Designing a minibinder against ribosomal protein eS6

The target was eS6, a protein of the small ribosomal subunit, from Natrialba. The binding site spanned several strands and their neighboring loops, a surface with many glycines and serines.

Target sequence, possibly a single domain: MASFTVVVGDPESGSSYQLEAEEQDANRFIGRSIGEEVDGGAVGLDGYTLEITGGSDDAGRPLNGDVQGPNLTEILMEGRQTGYRPQRDGERRRITVRGGEVSNAVAQINASIVERGSTDVDELLSSDE

Starting binder, 63 residues: GDDDEDDVELAYRIMMAQIEIFELARKLKAGNSKETLDELNEAIQYYDELIRIRRERRRERAQ

Predicted starting complex, target first:
Amino acid sequence: MASFTVVVGDPESGSSYQLEAEEQDANRFIGRSIGEEVDGGAVGLDGYTLEITGGSDDAGRPLNGDVQGPNLTEILMEGRQTGYRPQRDGERRRITVRGGEVSNAVAQINASIVERGSTDVDELLSSDE
Amino acid sequence: GDDDEDDVELAYRIMMAQIEIFELARKLKAGNSKETLDELNEAIQYYDELIRIRRERRRERAQ
Repeated sequence: MASFTVVVGDPESGSSYQLEAEEQDANRFIGRSIGEEVDGGAVGLDGYTLEITGGSDDAGRPLNGDVQGPNLTEILMEGRQTGYRPQRDGERRRITVRGGEVSNAVAQINASIVERGSTDVDELLSSDE
Repeated sequence: GDDDEDDVELAYRIMMAQIEIFELARKLKAGNSKETLDELNEAIQYYDELIRIRRERRRERAQ
């Protein structure tokens, strides 16, 4: 059975929510790729539409939308230390990434609200015990 | 061109942000702290901005 932590960002409020999709609801994500939409009901956000923006597998390898399918690959990246949150100086790095298609290997999905429902997010989630 | 180099840098930043978000989420589950939650929310806001930029560039290329 698939199970995902789904980190949902709300661009309107600037808030984020750590939600879960299990079993049947998790299956709504399987086979979809970064850039594709999923019904928010899969995480308790009835009436909302989410877009898959990224994610990670259970070993922390990030999903990369430029890689087709759900499998691991190595990519060579060169980063530069610029902007808001520098990570490393501009070294070349081999990074193991997972393709952008969600599979049972995925542990965490990053998603963004792209269409809002009629009920406020906080109201939907507060009715959840 | 210039857009290609910007896209490579954007992809790098997105990958690094995804790694950071995953590490912070694991740290939160292991140590459940307000400080870690605040760090995670900041990392997600940064990540979301990068995703908005990528989404805009993809729409332009799809034309």

The binder met the site with two helices, and each variant was made from the best design so far. All structures and outcomes here were computed, and none was measured at the bench.

1. Y12W and N41T changed Tyr12 in helix 1, which lay against target Met77 and Gly79, and Asn41 in helix 2, which hydrogen-bonded to target Ser16. This form was predicted to perform on a par with the starting design, which was retained. Trp12 still reached Met77, while Thr41 only grazed Ser16, suggesting some tolerance at both positions.

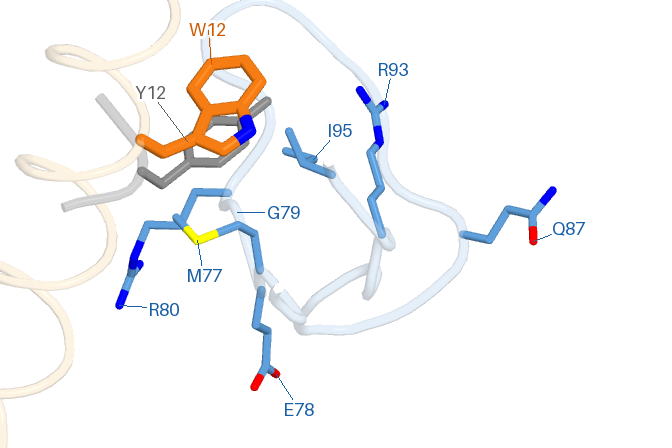
Y12W near target Met77, Gly79 and Arg93, with the old side chain gray, the new one orange and target residues blue. In every panel, a dashed line is a polar contact in that particular model; the text counts only contacts that most of the models share.

2. Y12I and Y47D replaced the same Tyr12 along with Tyr47 in helix 2. On the target, Tyr47 touched Asn110 and hydrogen-bonded to the Thr53 side chain and the backbone of Thr53 and Gly54. The pair greatly weakened the predicted association, and the binder could not be placed reliably. A short, charged aspartate probably could not reproduce that network, although Y12I may have contributed.

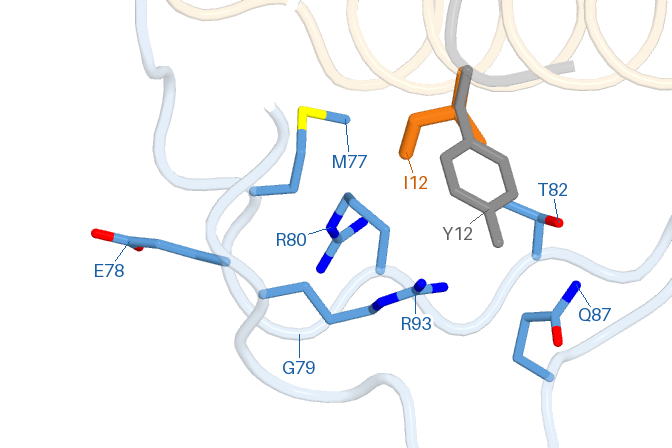
Y12I near target Met77, Glu78 and Gly79.

3. E20F and A43S changed Glu20 in helix 1, which formed a salt bridge with target Arg85, and Ala43 in helix 2, which had no lasting partner. The modelled binder became neither tighter nor weaker, and the pair was not kept. Neither new residue engaged the target, and binder Arg54 lost its hydrogen bond to the target's Thr53 backbone. The salt bridge appeared dispensable.

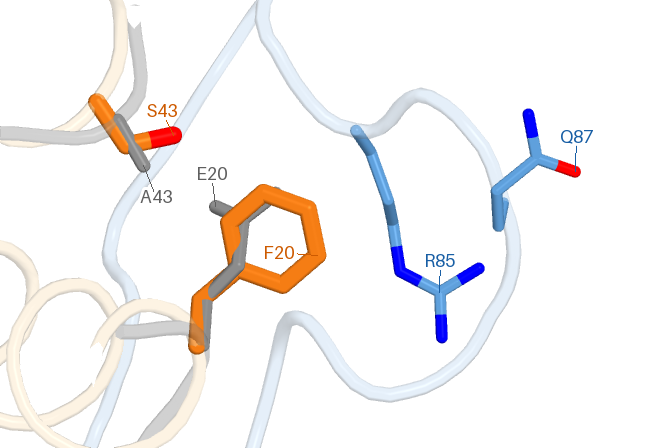
E20F and A43S, with target Arg85 and Gln87.

4. Q18W replaced binder Gln18 in helix 1, which rested on target Pro62 and hydrogen-bonded to the backbone of Gly55 and Leu63. E42D changed a helix 2 residue without a steady contact. The result was far poorer predicted binding, with no dependable bound structure. Tryptophan was probably too bulky and could not replace both bonds of the amide, though its effect was not isolated.

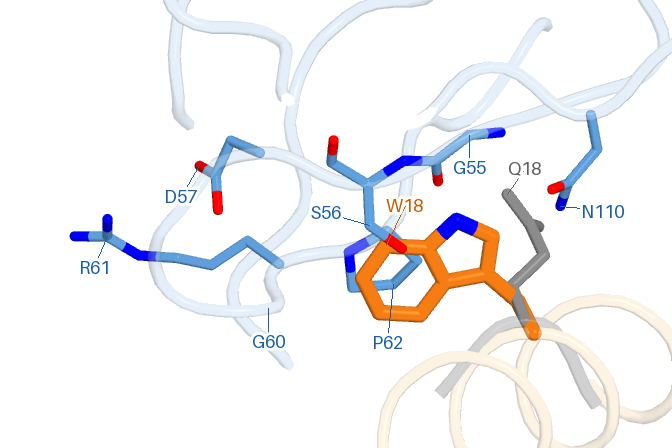
Q18W laid onto the earlier design's pose, near target Gly55, Pro62 and Asn110.

5. Y12F removed the hydroxyl from the ring beside target Met77, and Q18H replaced the amide bonded to target Gly55 and Leu63. Binding was expected to be far weaker than the starting design's. No convincing complex emerged. Histidine can form hydrogen bonds, but its rigid ring may have lacked glutamine's reach, and a cost from Y12F could not be excluded.

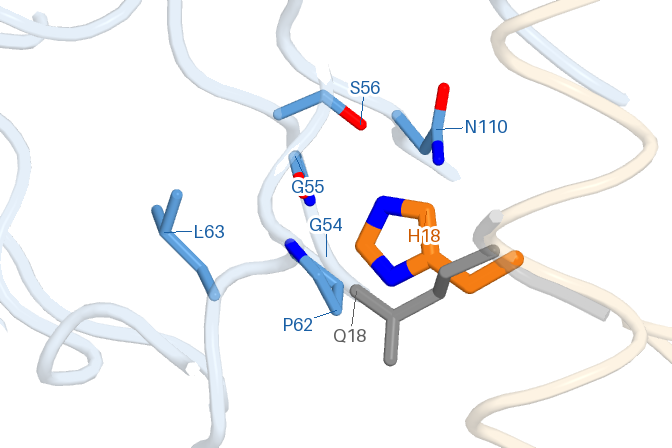
Q18H near target Gly55, Pro62 and Leu63.

6. Y46M and I51S altered helix 2, where Tyr46 leaned on target Tyr84 and Ile51 on target Thr53. This form was predicted to perform far worse than the starting design. Its placement was uncertain, so no new contacts could be assigned. Losing the aromatic ring, the nonpolar cover over Thr53, or both may have loosened the helix's hold.

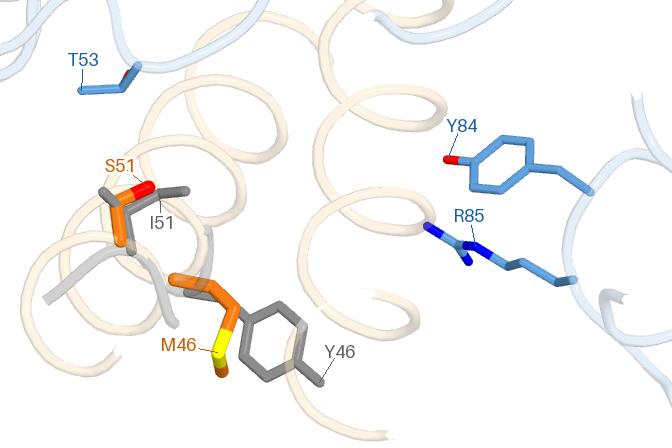
I51S and Y46M, with target Thr53, Tyr84 and Arg85.

7. M16E and E20Q changed helix 1 residues that respectively brushed target Ile95 and paired with target Arg85. They left the predicted association about the same and were not carried forward. Glu16 skimmed target Gln81 and Gln20 had no stable partner, again suggesting that the Arg85 salt bridge added little.

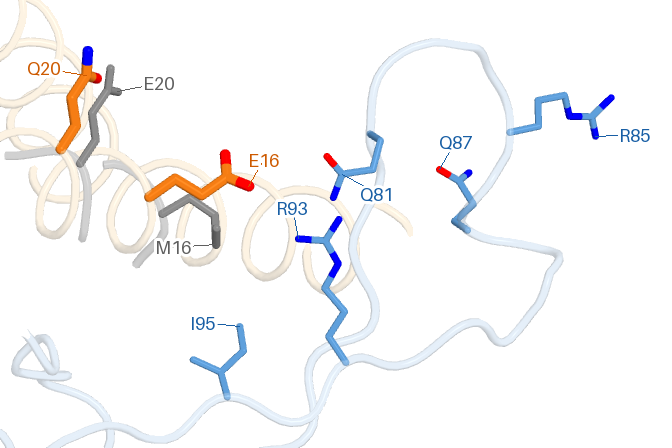
M16E and E20Q near target Gln81, Arg85 and Ile95.

8. Q18V and K29T replaced the glutamine bonded to the target backbone and a helix 1 lysine that hydrogen-bonded to target Thr5. With these mutations, the binder became far weaker in the prediction and had no well-defined position. Valine's side chain cannot hydrogen-bond, a likely explanation, although shortening Lys29 may also have mattered.

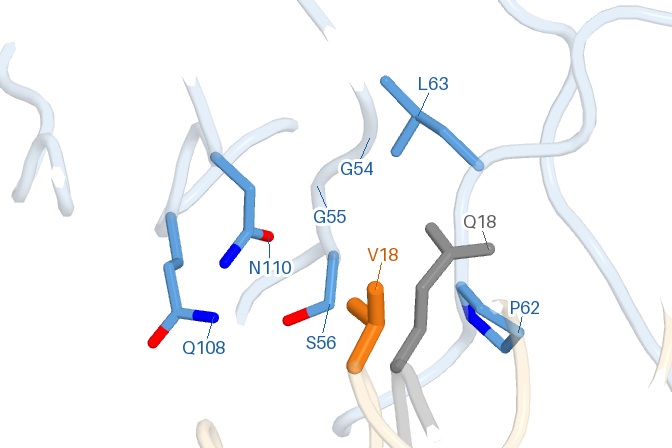
Q18V near target Gly55, Pro62 and Leu63.

9. L37Q and D48L changed two helix 2 residues with only glancing contacts, Leu37 to target Gln18 and Asp48 to target Gly9. The result was greatly improved predicted binding, and this became the best design so far. Leu48 settled against target Gly9 and Pro11, while Gln37 merely brushed Ser16. Binder Asn41 and Gln45 gained hydrogen bonds to the backbone of target Ser16 and Asp10, respectively. Exchanging a carboxylate, which is costly to bury, for leucine probably helped seat the helix, though neither mutation was tested alone.

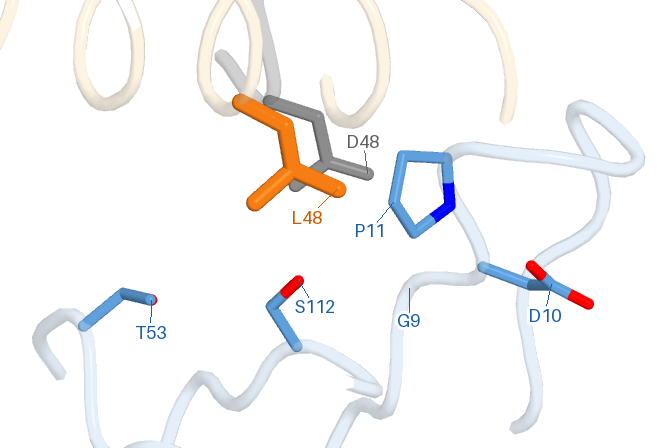
D48L near target Gly9, Pro11 and Ser112.

10. E9F and A25R altered helix 1. Glu9 touched target Gly79 and Arg80 and bonded to the latter's backbone, while Ala25 grazed target Gln18 and Gln108. Binding was expected to be weaker than that of the best design so far. Phe9 touched target Gly79 and Gln81 without the backbone bond. Arg25 hydrogen-bonded to both neighboring target glutamines, Gln18 and Gln108, but binder Lys29 and Asn41 each lost a hydrogen bond, and the losses may have outweighed the gains.

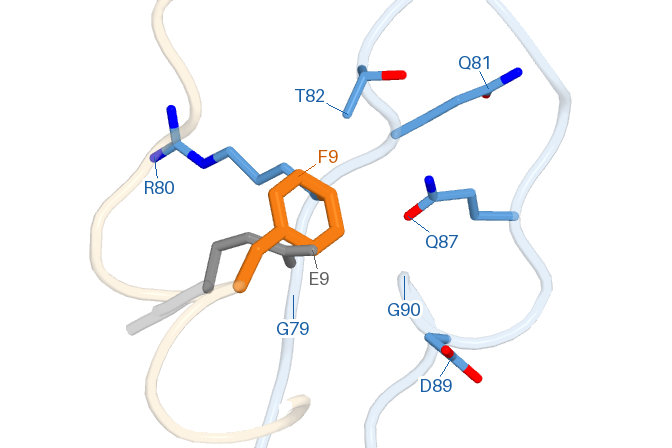
E9F near target Gly79, Arg80 and Gln81.

11. D6N and I21F, both in helix 1, replaced Asp6, which had no regular partner, and Ile21, which lightly touched target Gln108 and Asn110. This form was predicted to perform far worse than the best design so far. Phe21 pressed against target Val7 and Asn110, while binder Met15, Leu40 and Asn41 lost contacts. The larger ring may have acted as a wedge.

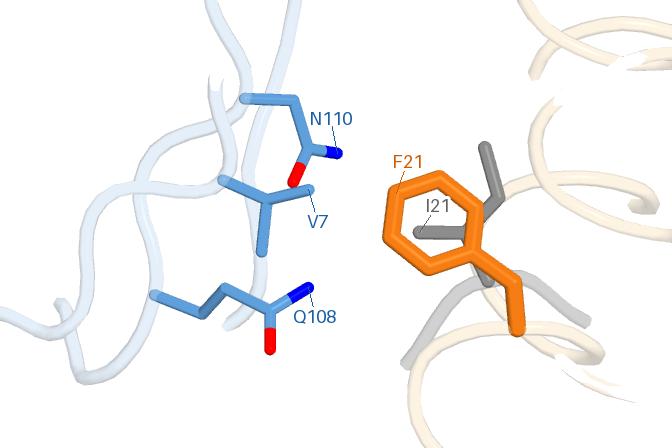
I21F near target Val7, Gln108 and Asn110.

12. Q18H and L48M replaced the glutamine bonded to target Gly55 and Leu63 and the leucine lying on target Gly9 and Pro11. They greatly weakened the modelled association. The binder shifted, with Met48 touching target Gly9 and Gly14, and His18 touching Gly54 without either backbone bond. Losing those bonds was the likelier cause, since every variant that replaced binder Gln18 fared badly.

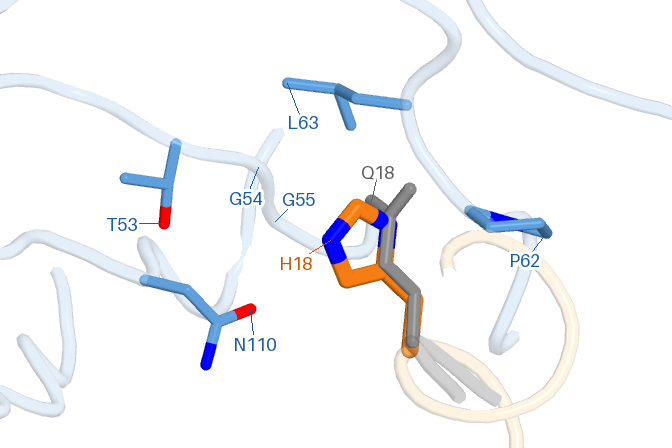
Q18H near target Gly54, Gly55 and Leu63.

13. M16Q and I19R changed helix 1, where Met16 skimmed target Ile95 and Ile19 rested on target Pro62. The binder became neither tighter nor weaker in the prediction, and the pair was set aside. Gln16 made no lasting contact, but Arg19 still lay against Pro62, probably because its hydrocarbon stem could stand in for isoleucine.

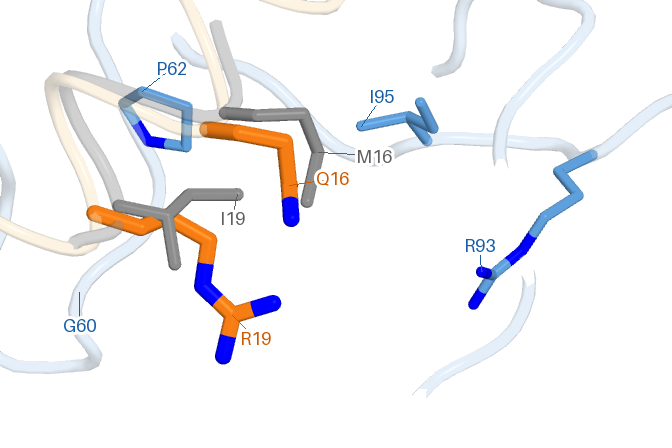
I19R and M16Q near target Gly60, Pro62 and Ile95.

14. E5D shortened a helix 1 glutamate that formed a salt bridge with target Arg80, and I21F enlarged the residue beside target Gln108 and Asn110. The result was much poorer predicted binding. Asp5 lost the bridge, and Phe21 again met target Val7 and Asn110. Binder Met15 gained contacts, but Leu40 again left target Gln18. Two similar outcomes with different accompanying mutations pointed to crowding by Phe21.

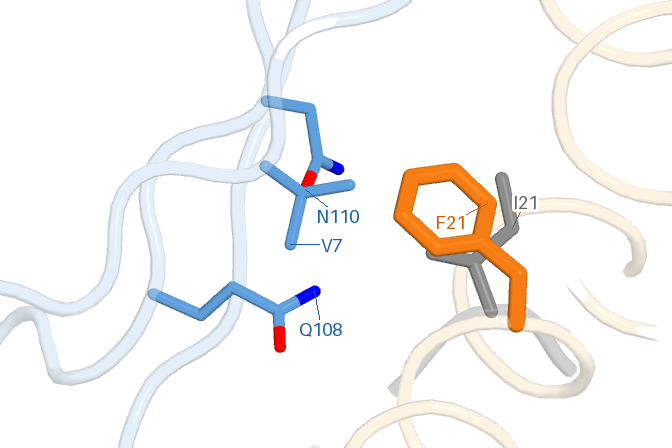
I21F beside target Val7, Gln108 and Asn110.

15. E9T and N41T replaced Glu9, bonded to the target's Arg80 backbone, and Asn41, bonded to both the backbone and side chain of target Ser16. Binding was expected to match that of the best design so far, which stayed in place. Thr9 only brushed target residues 78 to 80. Thr41 kept one bond to Ser16 and nestled against it and Ser15, so a small polar residue seemed sufficient there.

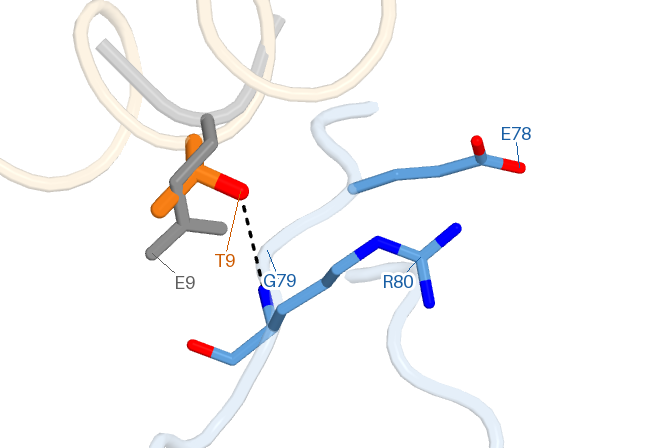
E9T near target Glu78, Gly79 and Arg80.

16. F22Y added a hydroxyl to a helix 1 ring lying on target Ser56, Asp58, Gly60 and Gln108, and L48A trimmed the leucine on target Gly9 and Pro11. This form was predicted to perform far worse than the best design so far. Tyr22 kept most of its contacts and bonded to the Asp58 backbone. Ala48 fell out of contact, and binder Tyr47 lost a bond to target Thr53. Lost packing at position 48 was the simpler explanation, though F22Y could have contributed.

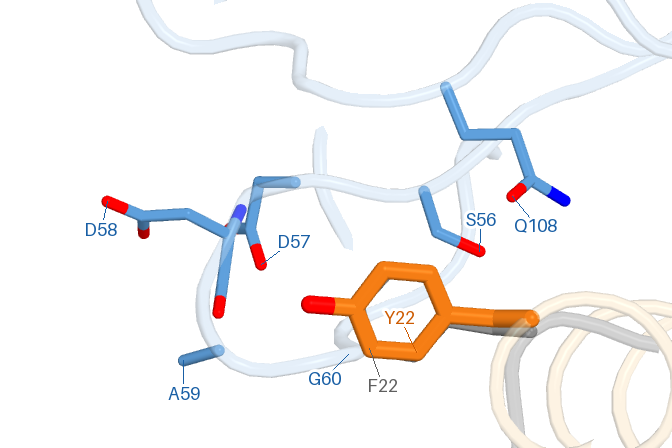
F22Y near target Ser56, Asp58, Gly60 and Gln108.

17. M15L replaced a helix 1 methionine touching target Pro62, Asn64 and Met77. Q45R replaced a helix 2 glutamine that touched target Gly14 and bonded to the Asp10 backbone. Together they strengthened the predicted association, and both were carried forward. Leu15 contacted target Pro62, Asn64 and Val97, while Arg45 stayed on Gly14 without the Asp10 bond. Binder Gln37 gained a hydrogen bond to target Ser16. Branched leucine may have fitted its largely nonpolar patch better, but the two effects could not be separated.

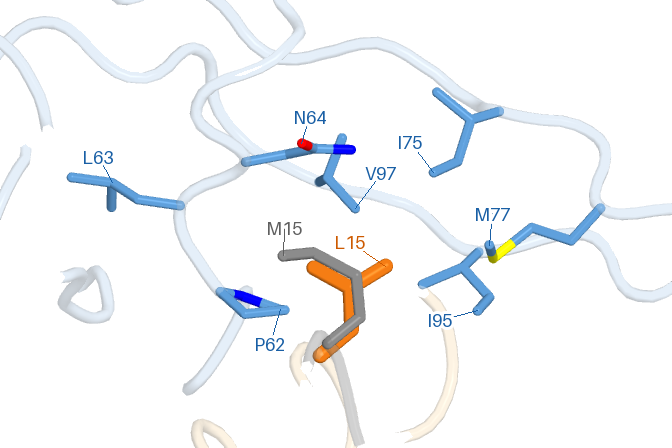
M15L near target Pro62, Asn64, Met77 and Val97.

18. Q37E and R58K changed helix 2, where Gln37 bonded to target Ser16 and Arg58 formed a salt bridge with target Asp66. Once they were introduced, the modelled binder became weaker. Neither new residue held a steady contact. Lysine kept the charge but perhaps lacked arginine's reach, and either lost interaction could have explained the decline.

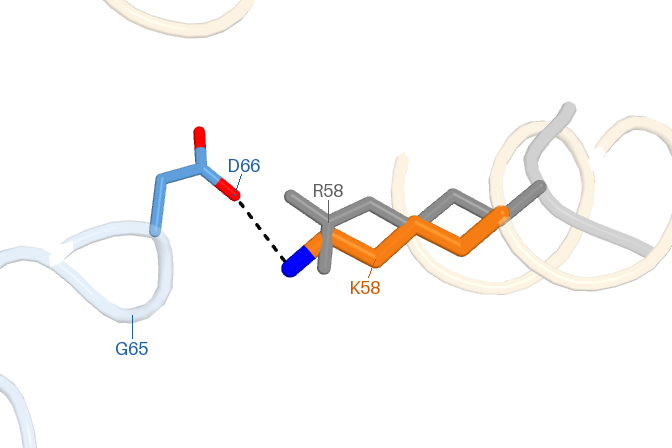
R58K near target Gly65 and Asp66, with the old binder laid onto the new pose.

19. A25V enlarged a helix 1 alanine that grazed target Val7, Gln18 and Gln108, and I44V shortened a helix 2 isoleucine lying on target Val7 and Ser16. The result was improved predicted binding, and both mutations were kept. Val25 rested against Gln108, while Val44 retained only Ser16. Redistributing bulk may have improved the fit, but binder Gln37 and Asn41 also lost interactions, so the contacts did not fully explain the gain.

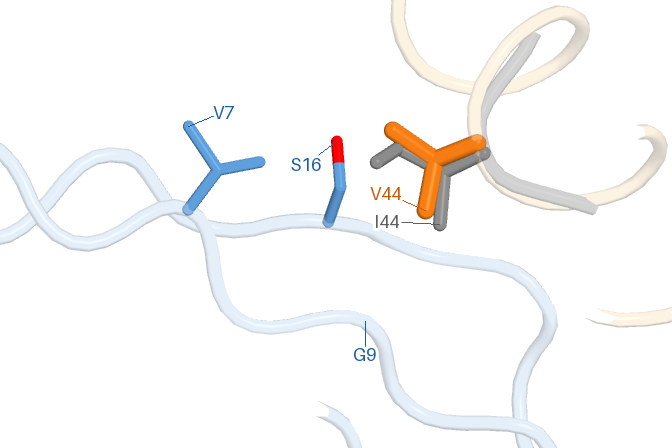
I44V near target Val7, Gly9 and Ser16.

Variant 19 was the best design overall. It carried M15L, A25V, L37Q, I44V, Q45R and D48L, had a confidently modelled interface, and was predicted to bind far better than the start.

Final sequence: GDDDEDDVELAYRILMAQIEIFELVRKLKAGNSKETQDELNEAVRYYLELIRIRRERRRERAQ

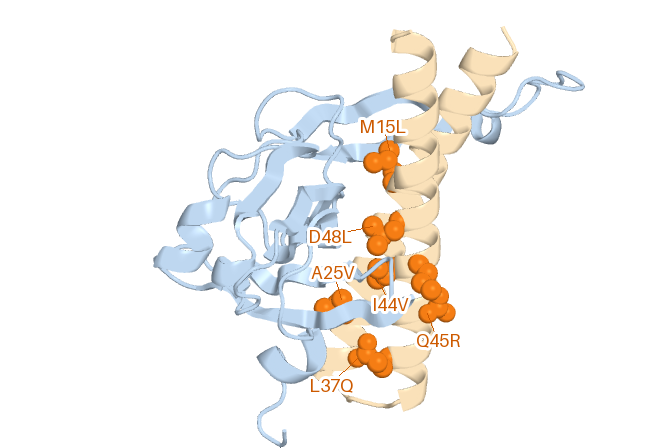
The final complex, with the target pale blue, the binder pale orange and side chains that differ from the start as orange spheres.

The predictions favored a binder that hydrogen-bonded to the target's backbone through Gln18 and Tyr47 and surrounded those bonds with nonpolar packing. On helix 1, that meant leucine at 15 against target Pro62 and Val97, aromatic rings at 12 and 22, and valine at 25. On helix 2, it meant leucine at 48 over target Gly9, valine at 44, isoleucine at 51, and a small polar residue at 41 for target Ser16. Binder Arg45 bonded to the target's Gly14 backbone, while binder Lys29, Arg55 and Arg58 paired with target Glu20, Glu51 and Asp66.

Binder positions 16, 19 and 20 tolerated the changes tried. Since mutations came in pairs, preferences at single positions remained inferences. The predictions argued most consistently against replacing binder Gln18 or placing phenylalanine at 21, and more tentatively against short side chains at 47, 48 and 51.